Editing a minibinder against a phasin domain-containing protein

The target is a phasin domain-containing protein from Ectothiorhodospiraceae.

Target sequence: MQDQMMNQMQEMMSPVRKLNALMLDNTEKLVSFQLDRARSYADLGIKQMRAALEVNDSKGLQSFMNEQTKLASTLSQQLTDDAKTLAAMGEQFGKELQEVSKENVSTLQETATKATSRKSA

Starting binder: SSPEESFESEAEEAAKAIQDAPEELQKLVEESGDDDDDDDFKERKEKVEEVIPFIYFSIIFFFFSSL

Co-folded model of the target and the binder:
Amino acid sequence: MQDQMMNQMQEMMSPVRKLNALMLDNTEKLVSFQLDRARSYADLGIKQMRAALEVNDSKGLQSFMNEQTKLASTLSQQLTDDAKTLAAMGEQFGKELQEVSKENVSTLQETATKATSRKSA
Amino acid sequence: SSPEESFESEAEEAAKAIQDAPEELQKLVEESGDDDDDDDFKERKEKVEEVIPFIYFSIIFFFFSSL
């Protein structure tokens, strides 16, 4: 009697632990990536703000803005690539979540079937 | 979980804004600034100093908002 209840609890807790591990793994990957990318953009932005302060004539201002236009093309590509990486992380997470959900439904159905079978008498 | 399609659309809009804003500002600097008058230069530089931080902080804010 108690052994059967312990086995049922263990079968139900395994899907919960898988879900929790999946959530923690994805959170770690997401946060680490976002912080690394934000730091990179912040470093670049501060560098450009300092460069803007050093401009002291119209020719220098035109040169600075020409450089910003070239840098903007690079930054636009980097942001697009970073967004694709985040989207890929979300897509992979969704697939893993779907697989865990299918396993959880199968486990719960199996547990319910066993509980029904043993109440005969 | 967040919609993957909506996030990519927001990133594409941000990428366009990053590329377009410096180009638009450069046109204003060129249209206004063929002379070396100190008052015209200071006004143009002030606009550049206002817009540049906005561009870079918008990128940073985008990534922090995603958290």

All structures and binding effects here are computed predictions, not measurements.

Problem: Would I52G/F64I disrupt binding?

Solution: Yes, predicted binding weakens, and the variant has no reliable pose. In the starting binder, I52 rests against target F64 and Q68, and F64 against target L35 and A38. Both replacements remove hydrophobic bulk, and glycine may also loosen the binder's second helix.

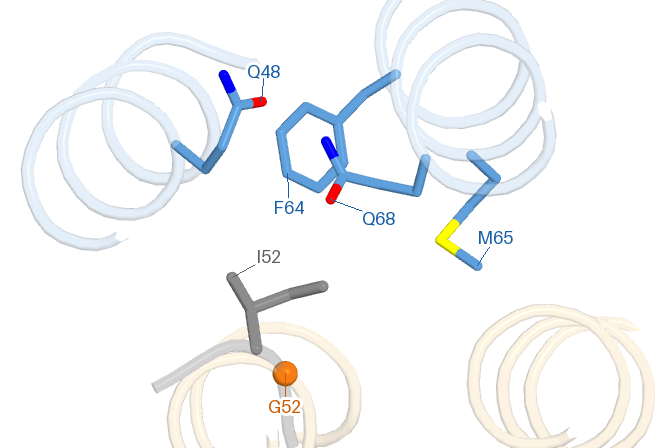
I52G near target F64 and Q68, with the old side chain gray, the new one orange and target residues blue. Here and below, any dashes link polar atoms that lie close in one sampled model; the text goes by what most predictions agree on, which may be fewer bonds.

Problem: K45M/F57W: keep or toss?

Solution: Toss; predicted binding worsens, with no clear placement. Binder K45 hydrogen-bonds to the backbone of target L53 and V55, which methionine's side chain cannot do. Tryptophan might also be too large where F57 meets target M49.

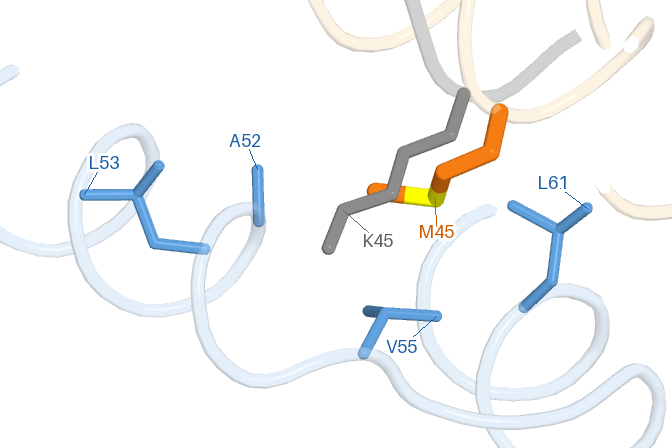
K45M near target L53 and V55.

Problem: Is Y56E/L67N deleterious to binding?

Solution: Yes, severely so in the prediction, which yields no trustworthy pose. Binder Y56, on the second helix, lies against target L44, G45, Q48 and L75 and hydrogen-bonds to Q68, while the terminal L67 touches target V31 and Q34. Putting a charge in the ring's partly greasy site is plausibly costly.

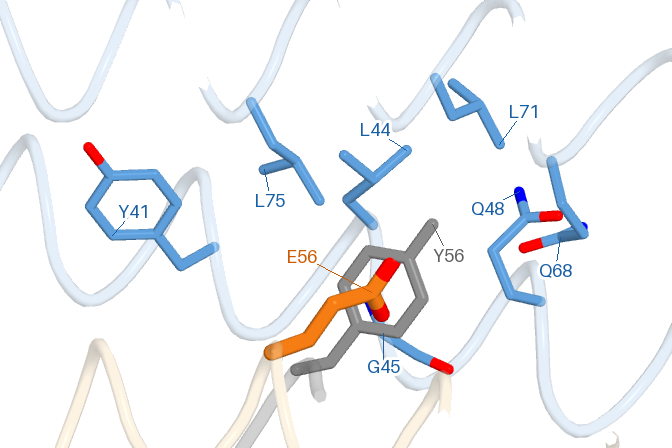
Y56E among target L44, G45, Q48, Q68 and L75.

Problem: Is E8Q/P53R likely to gain or lose affinity?

Solution: Neither; predicted affinity holds. Binder R53 touches target M49 as proline did, while Q8 only grazes target K84 and A87. Elsewhere, binder Q26 loses its contacts with target M65 and T69. We stay with the starting design.

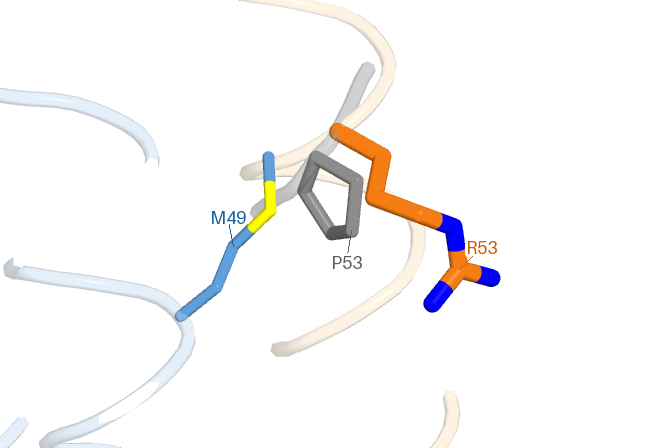
P53R beside target M49.

Problem: Could you tell me whether V48N/Y56W binds more tightly or more loosely?

Solution: Far more loosely, by prediction, and its placement is uncertain. Binder V48 nestles against target L61, F64 and M65, an oily patch that should suit asparagine poorly. Tryptophan keeps position 56 aromatic but may crowd its site.

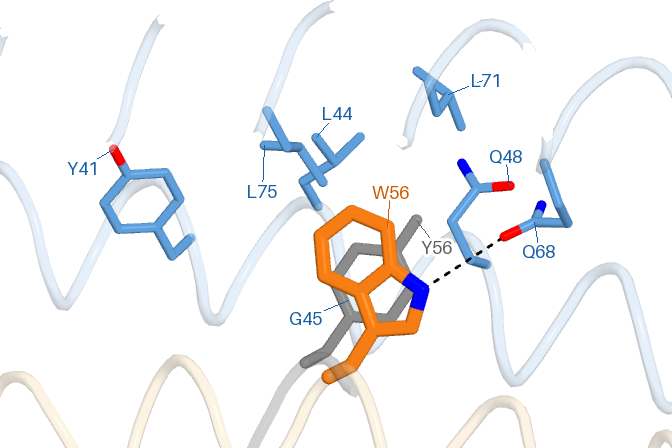
Y56W among target L44, G45, Q48 and L75.

Problem: Is K45R/Y56R a favourable change?

Solution: No, it is predicted to be strongly unfavourable, with no dependable pose. Arginine preserves the charge of binder K45 but changes its hydrogen-bonding geometry. At 56, it puts a flexible, charged chain where a ring lay against target L44 and L75.

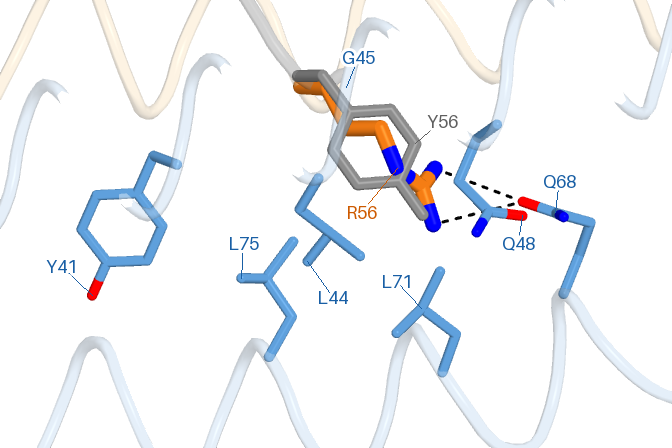
Y56R near target L44, Q48, Q68 and L75.

Problem: Would A15P/L67T disrupt binding?

Solution: Yes, modelled binding suffers and the pose becomes uncertain. Binder A15 sits against target S76 and forms a backbone hydrogen bond with it. Proline could kink the first helix there, and threonine offers target V31 less hydrophobic surface than L67 does.

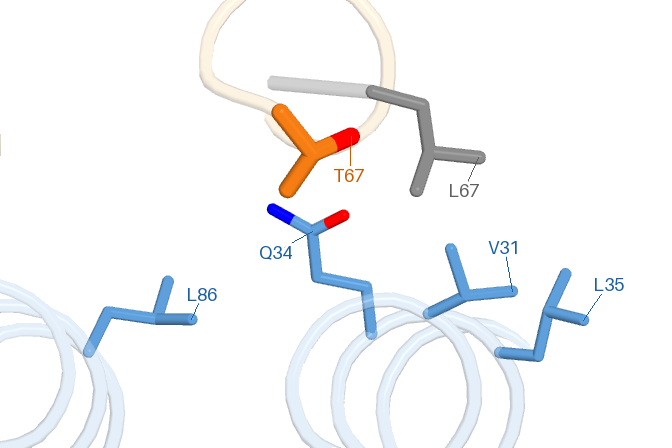
L67T laid onto the earlier design's pose, near target V31 and Q34.

Problem: Q19M/E23D: keep or toss?

Solution: Toss; computed binding worsens, and no convincing pose emerges. On the binder's first helix, Q19 only brushes target A72, S73 and S76, and E23 scarcely reaches target T69. Such light contacts do not explain the loss.

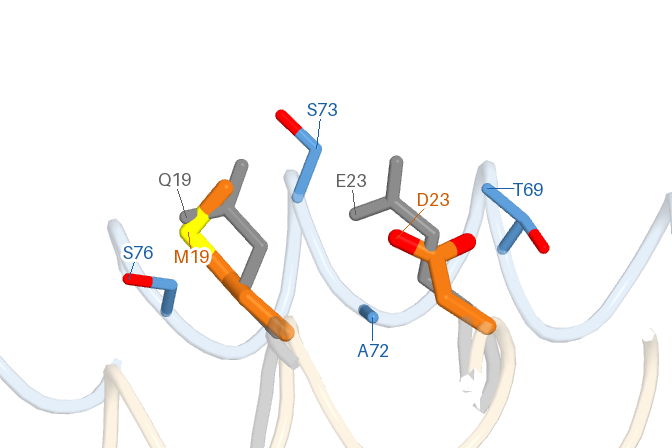
Q19M/E23D near target T69, A72, S73 and S76.

Problem: Is F41R/L67Q deleterious to binding?

Solution: Yes, the predicted loss is large, leaving no settled pose. Binder F41, on the second helix, covers the target's V55, N56 and D57 loop along with S58 and L61. Arginine may be a poor substitute for that flat surface, though the terminal leucine is lost too.

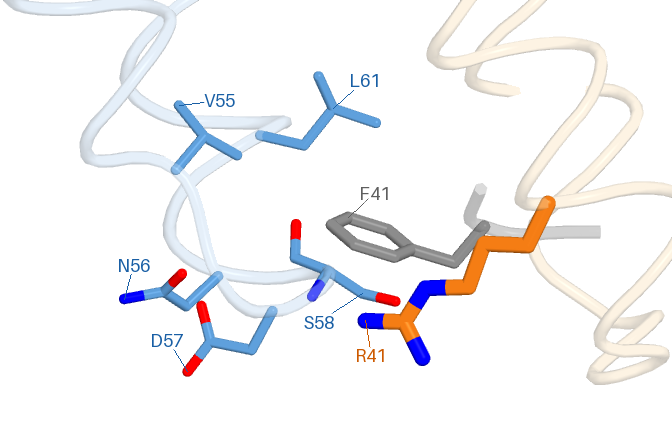
F41R against target V55, N56, D57, S58 and L61.

Problem: Is E8L/R44V likely to gain or lose affinity?

Solution: It is predicted to gain. Binder E8 touches target A87, whereas leucine also reaches A83 and K84. On the second helix, V44 gives up arginine's hydrogen bond to target S58 and settles against L61. Both add nonpolar contact, a likely benefit, though their shares cannot be separated. This round's variant becomes the working design.

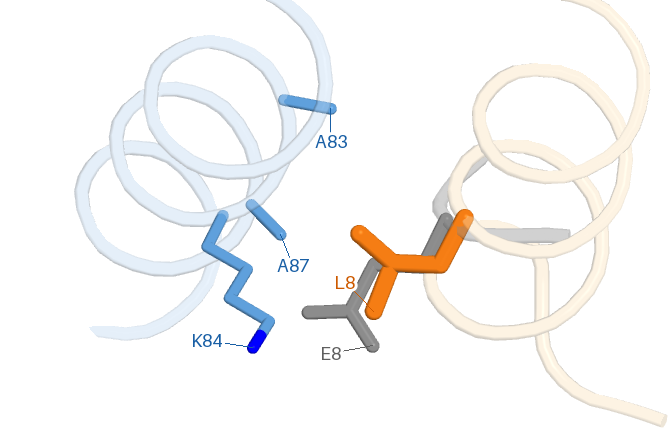
E8L beside target A83, K84 and A87.

Problem: Does F7V/L67N bind more tightly or more loosely than the working design?

Solution: Neither; it is expected to bind about as well. Binder V7 still touches target A83 and L86, while N67 only skims target L30 and Q34. This suggests that the terminal leucine is dispensable, and that its partner replacements mattered more in earlier rounds. The working design stays.

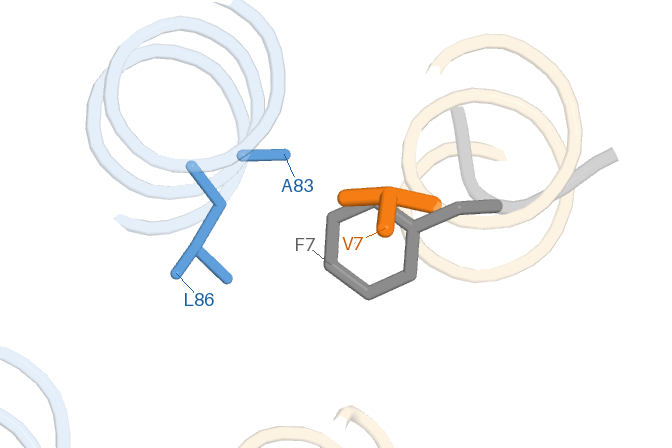
F7V beside target A83 and L86.

Problem: Could you say whether V48T/Y56K is favourable?

Solution: No, predicted binding falls sharply, without a credible pose. Threonine matches binder V48 in shape but brings a hydroxyl to the oily patch around target M65. Lysine removes the ring at 56, again introducing a charge near target L44 and L75.

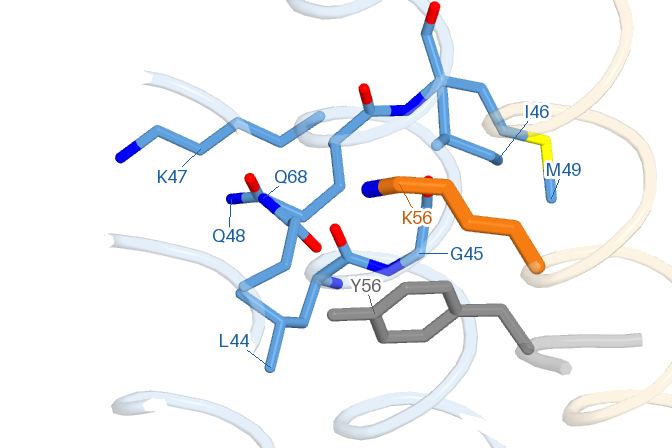
Y56K laid onto the earlier design's pose, near target L44, G45, Q48 and Q68.

Problem: Would P22M disrupt binding?

Solution: No, it enhances predicted binding. Methionine touches target Q68 and A72, as proline did. Nearby, binder I18 and Q19 now rest against target A72, and Q19 against S76 too. Removing a proline may let the first helix lie more snugly along the target. P22M joins the working design.

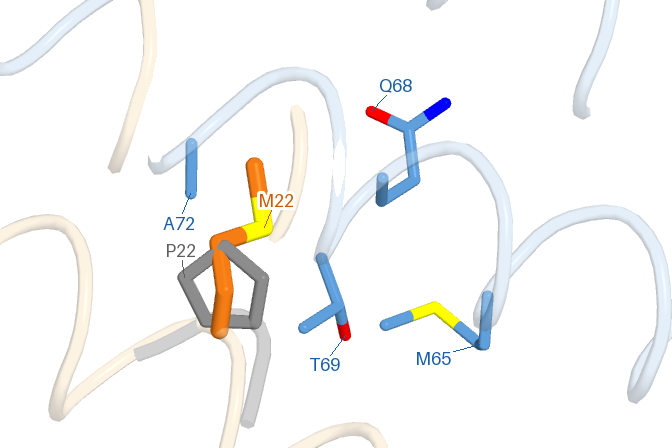
P22M near target M65, Q68, T69 and A72.

Problem: Q26A/F63I: keep or toss?

Solution: Keep; predicted binding improves. Binder A26 retains contact with target M65 but drops glutamine's hydrogen bonds to N66 and T69. Binder I63 still touches target Q34 and Y41, loses phenylalanine's contacts with R37, A38, D82 and L86, and gains a backbone hydrogen bond to Q34.

Around it, binder I59, I60 and F64 pick up target L75, A38 and Q34 respectively, while Y56 loses its bond to target Q68. Smaller side chains may let the helices reseat, but neither replacement can be credited alone. Both enter the working design.

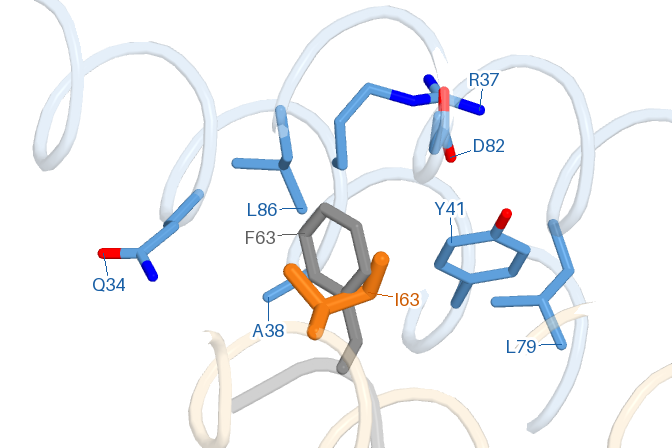
F63I near target Q34, A38, Y41 and L86.

Problem: Is P3Y deleterious to binding?

Solution: No, it is predicted to be neutral. At this tip of the binder's first helix, neither residue makes lasting contact with the target. We leave P3 in place.

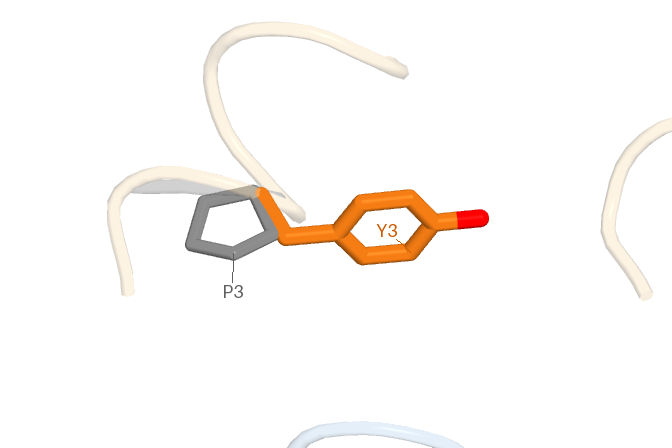
P3Y, with no target residue close enough to draw.

Problem: Is I18V likely to gain or lose affinity?

Solution: Neither; computed affinity holds. Binder I18 touches target A72, and valine touches L75 instead, apparently an even trade between nonpolar contacts. The working design keeps I18.

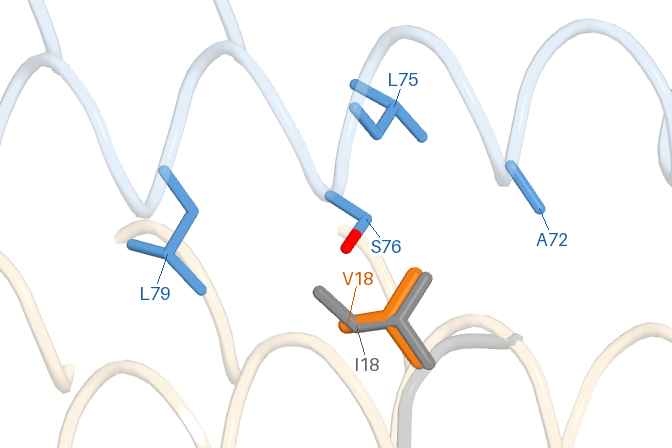
I18V near target A72 and L75.

Problem: Does E30D/F64L bind more tightly or more loosely?

Solution: Neither; modelled binding is about the same. Either acid at binder position 30 hardly reaches target Q62. Binder L64 keeps target Q34 and A38 but loses L35, so a ring seems optional there. The pair is not carried forward.

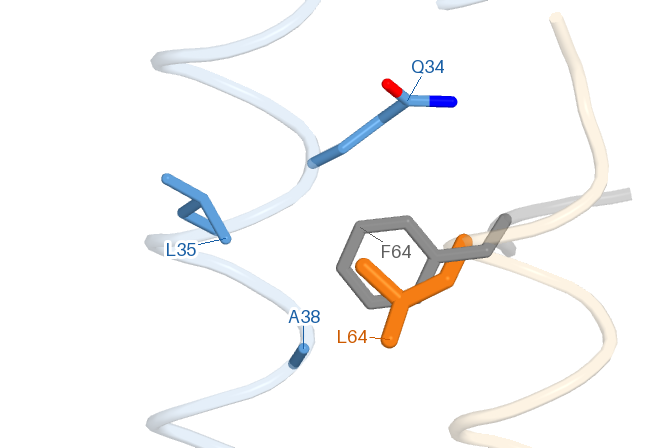
F64L near target Q34, L35 and A38.

The best design overall is E8L/P22M/Q26A/R44V/F63I. It has a confidently modelled interface and is predicted to bind far better than the start.

Final binder: SSPEESFLSEAEEAAKAIQDAMEELAKLVEESGDDDDDDDFKEVKEKVEEVIPFIYFSIIFFIFSSL

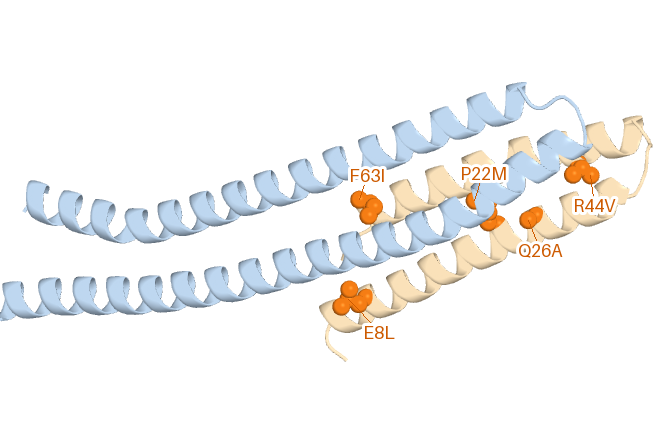
The final complex, with the target pale blue, the binder pale orange and changed side chains as orange spheres.

For this target, the predictions favour two helices presenting mostly nonpolar side chains. On the binder's first helix, that means leucine at 8 against target A83 and A87, methionine at 22 against target M65, Q68 and A72, and alanine at 15 and 26. On the second, they favour F41 over the target's loop, valines at 44 and 48 against target L61, and tyrosine at 56. Binder I52 beside target Q68 and the isoleucines at 59, 60 and 63 around target Y41 extend that surface, while K45 supplies hydrogen bonds to the target's backbone.

Smaller hydrophobic residues seem acceptable at binder positions 7 and 18, as does leucine at 64, and positions 3, 53 and 67 appear forgiving. The predictions argue against proline at 15 or 22, glycine at 52, polar residues at 48, arginine at 41, and replacing K45 or Y56. Apart from the proline at 22, these warnings rest on paired replacements. The most consistent concerns Y56, since every variant that replaces it is predicted to bind far worse.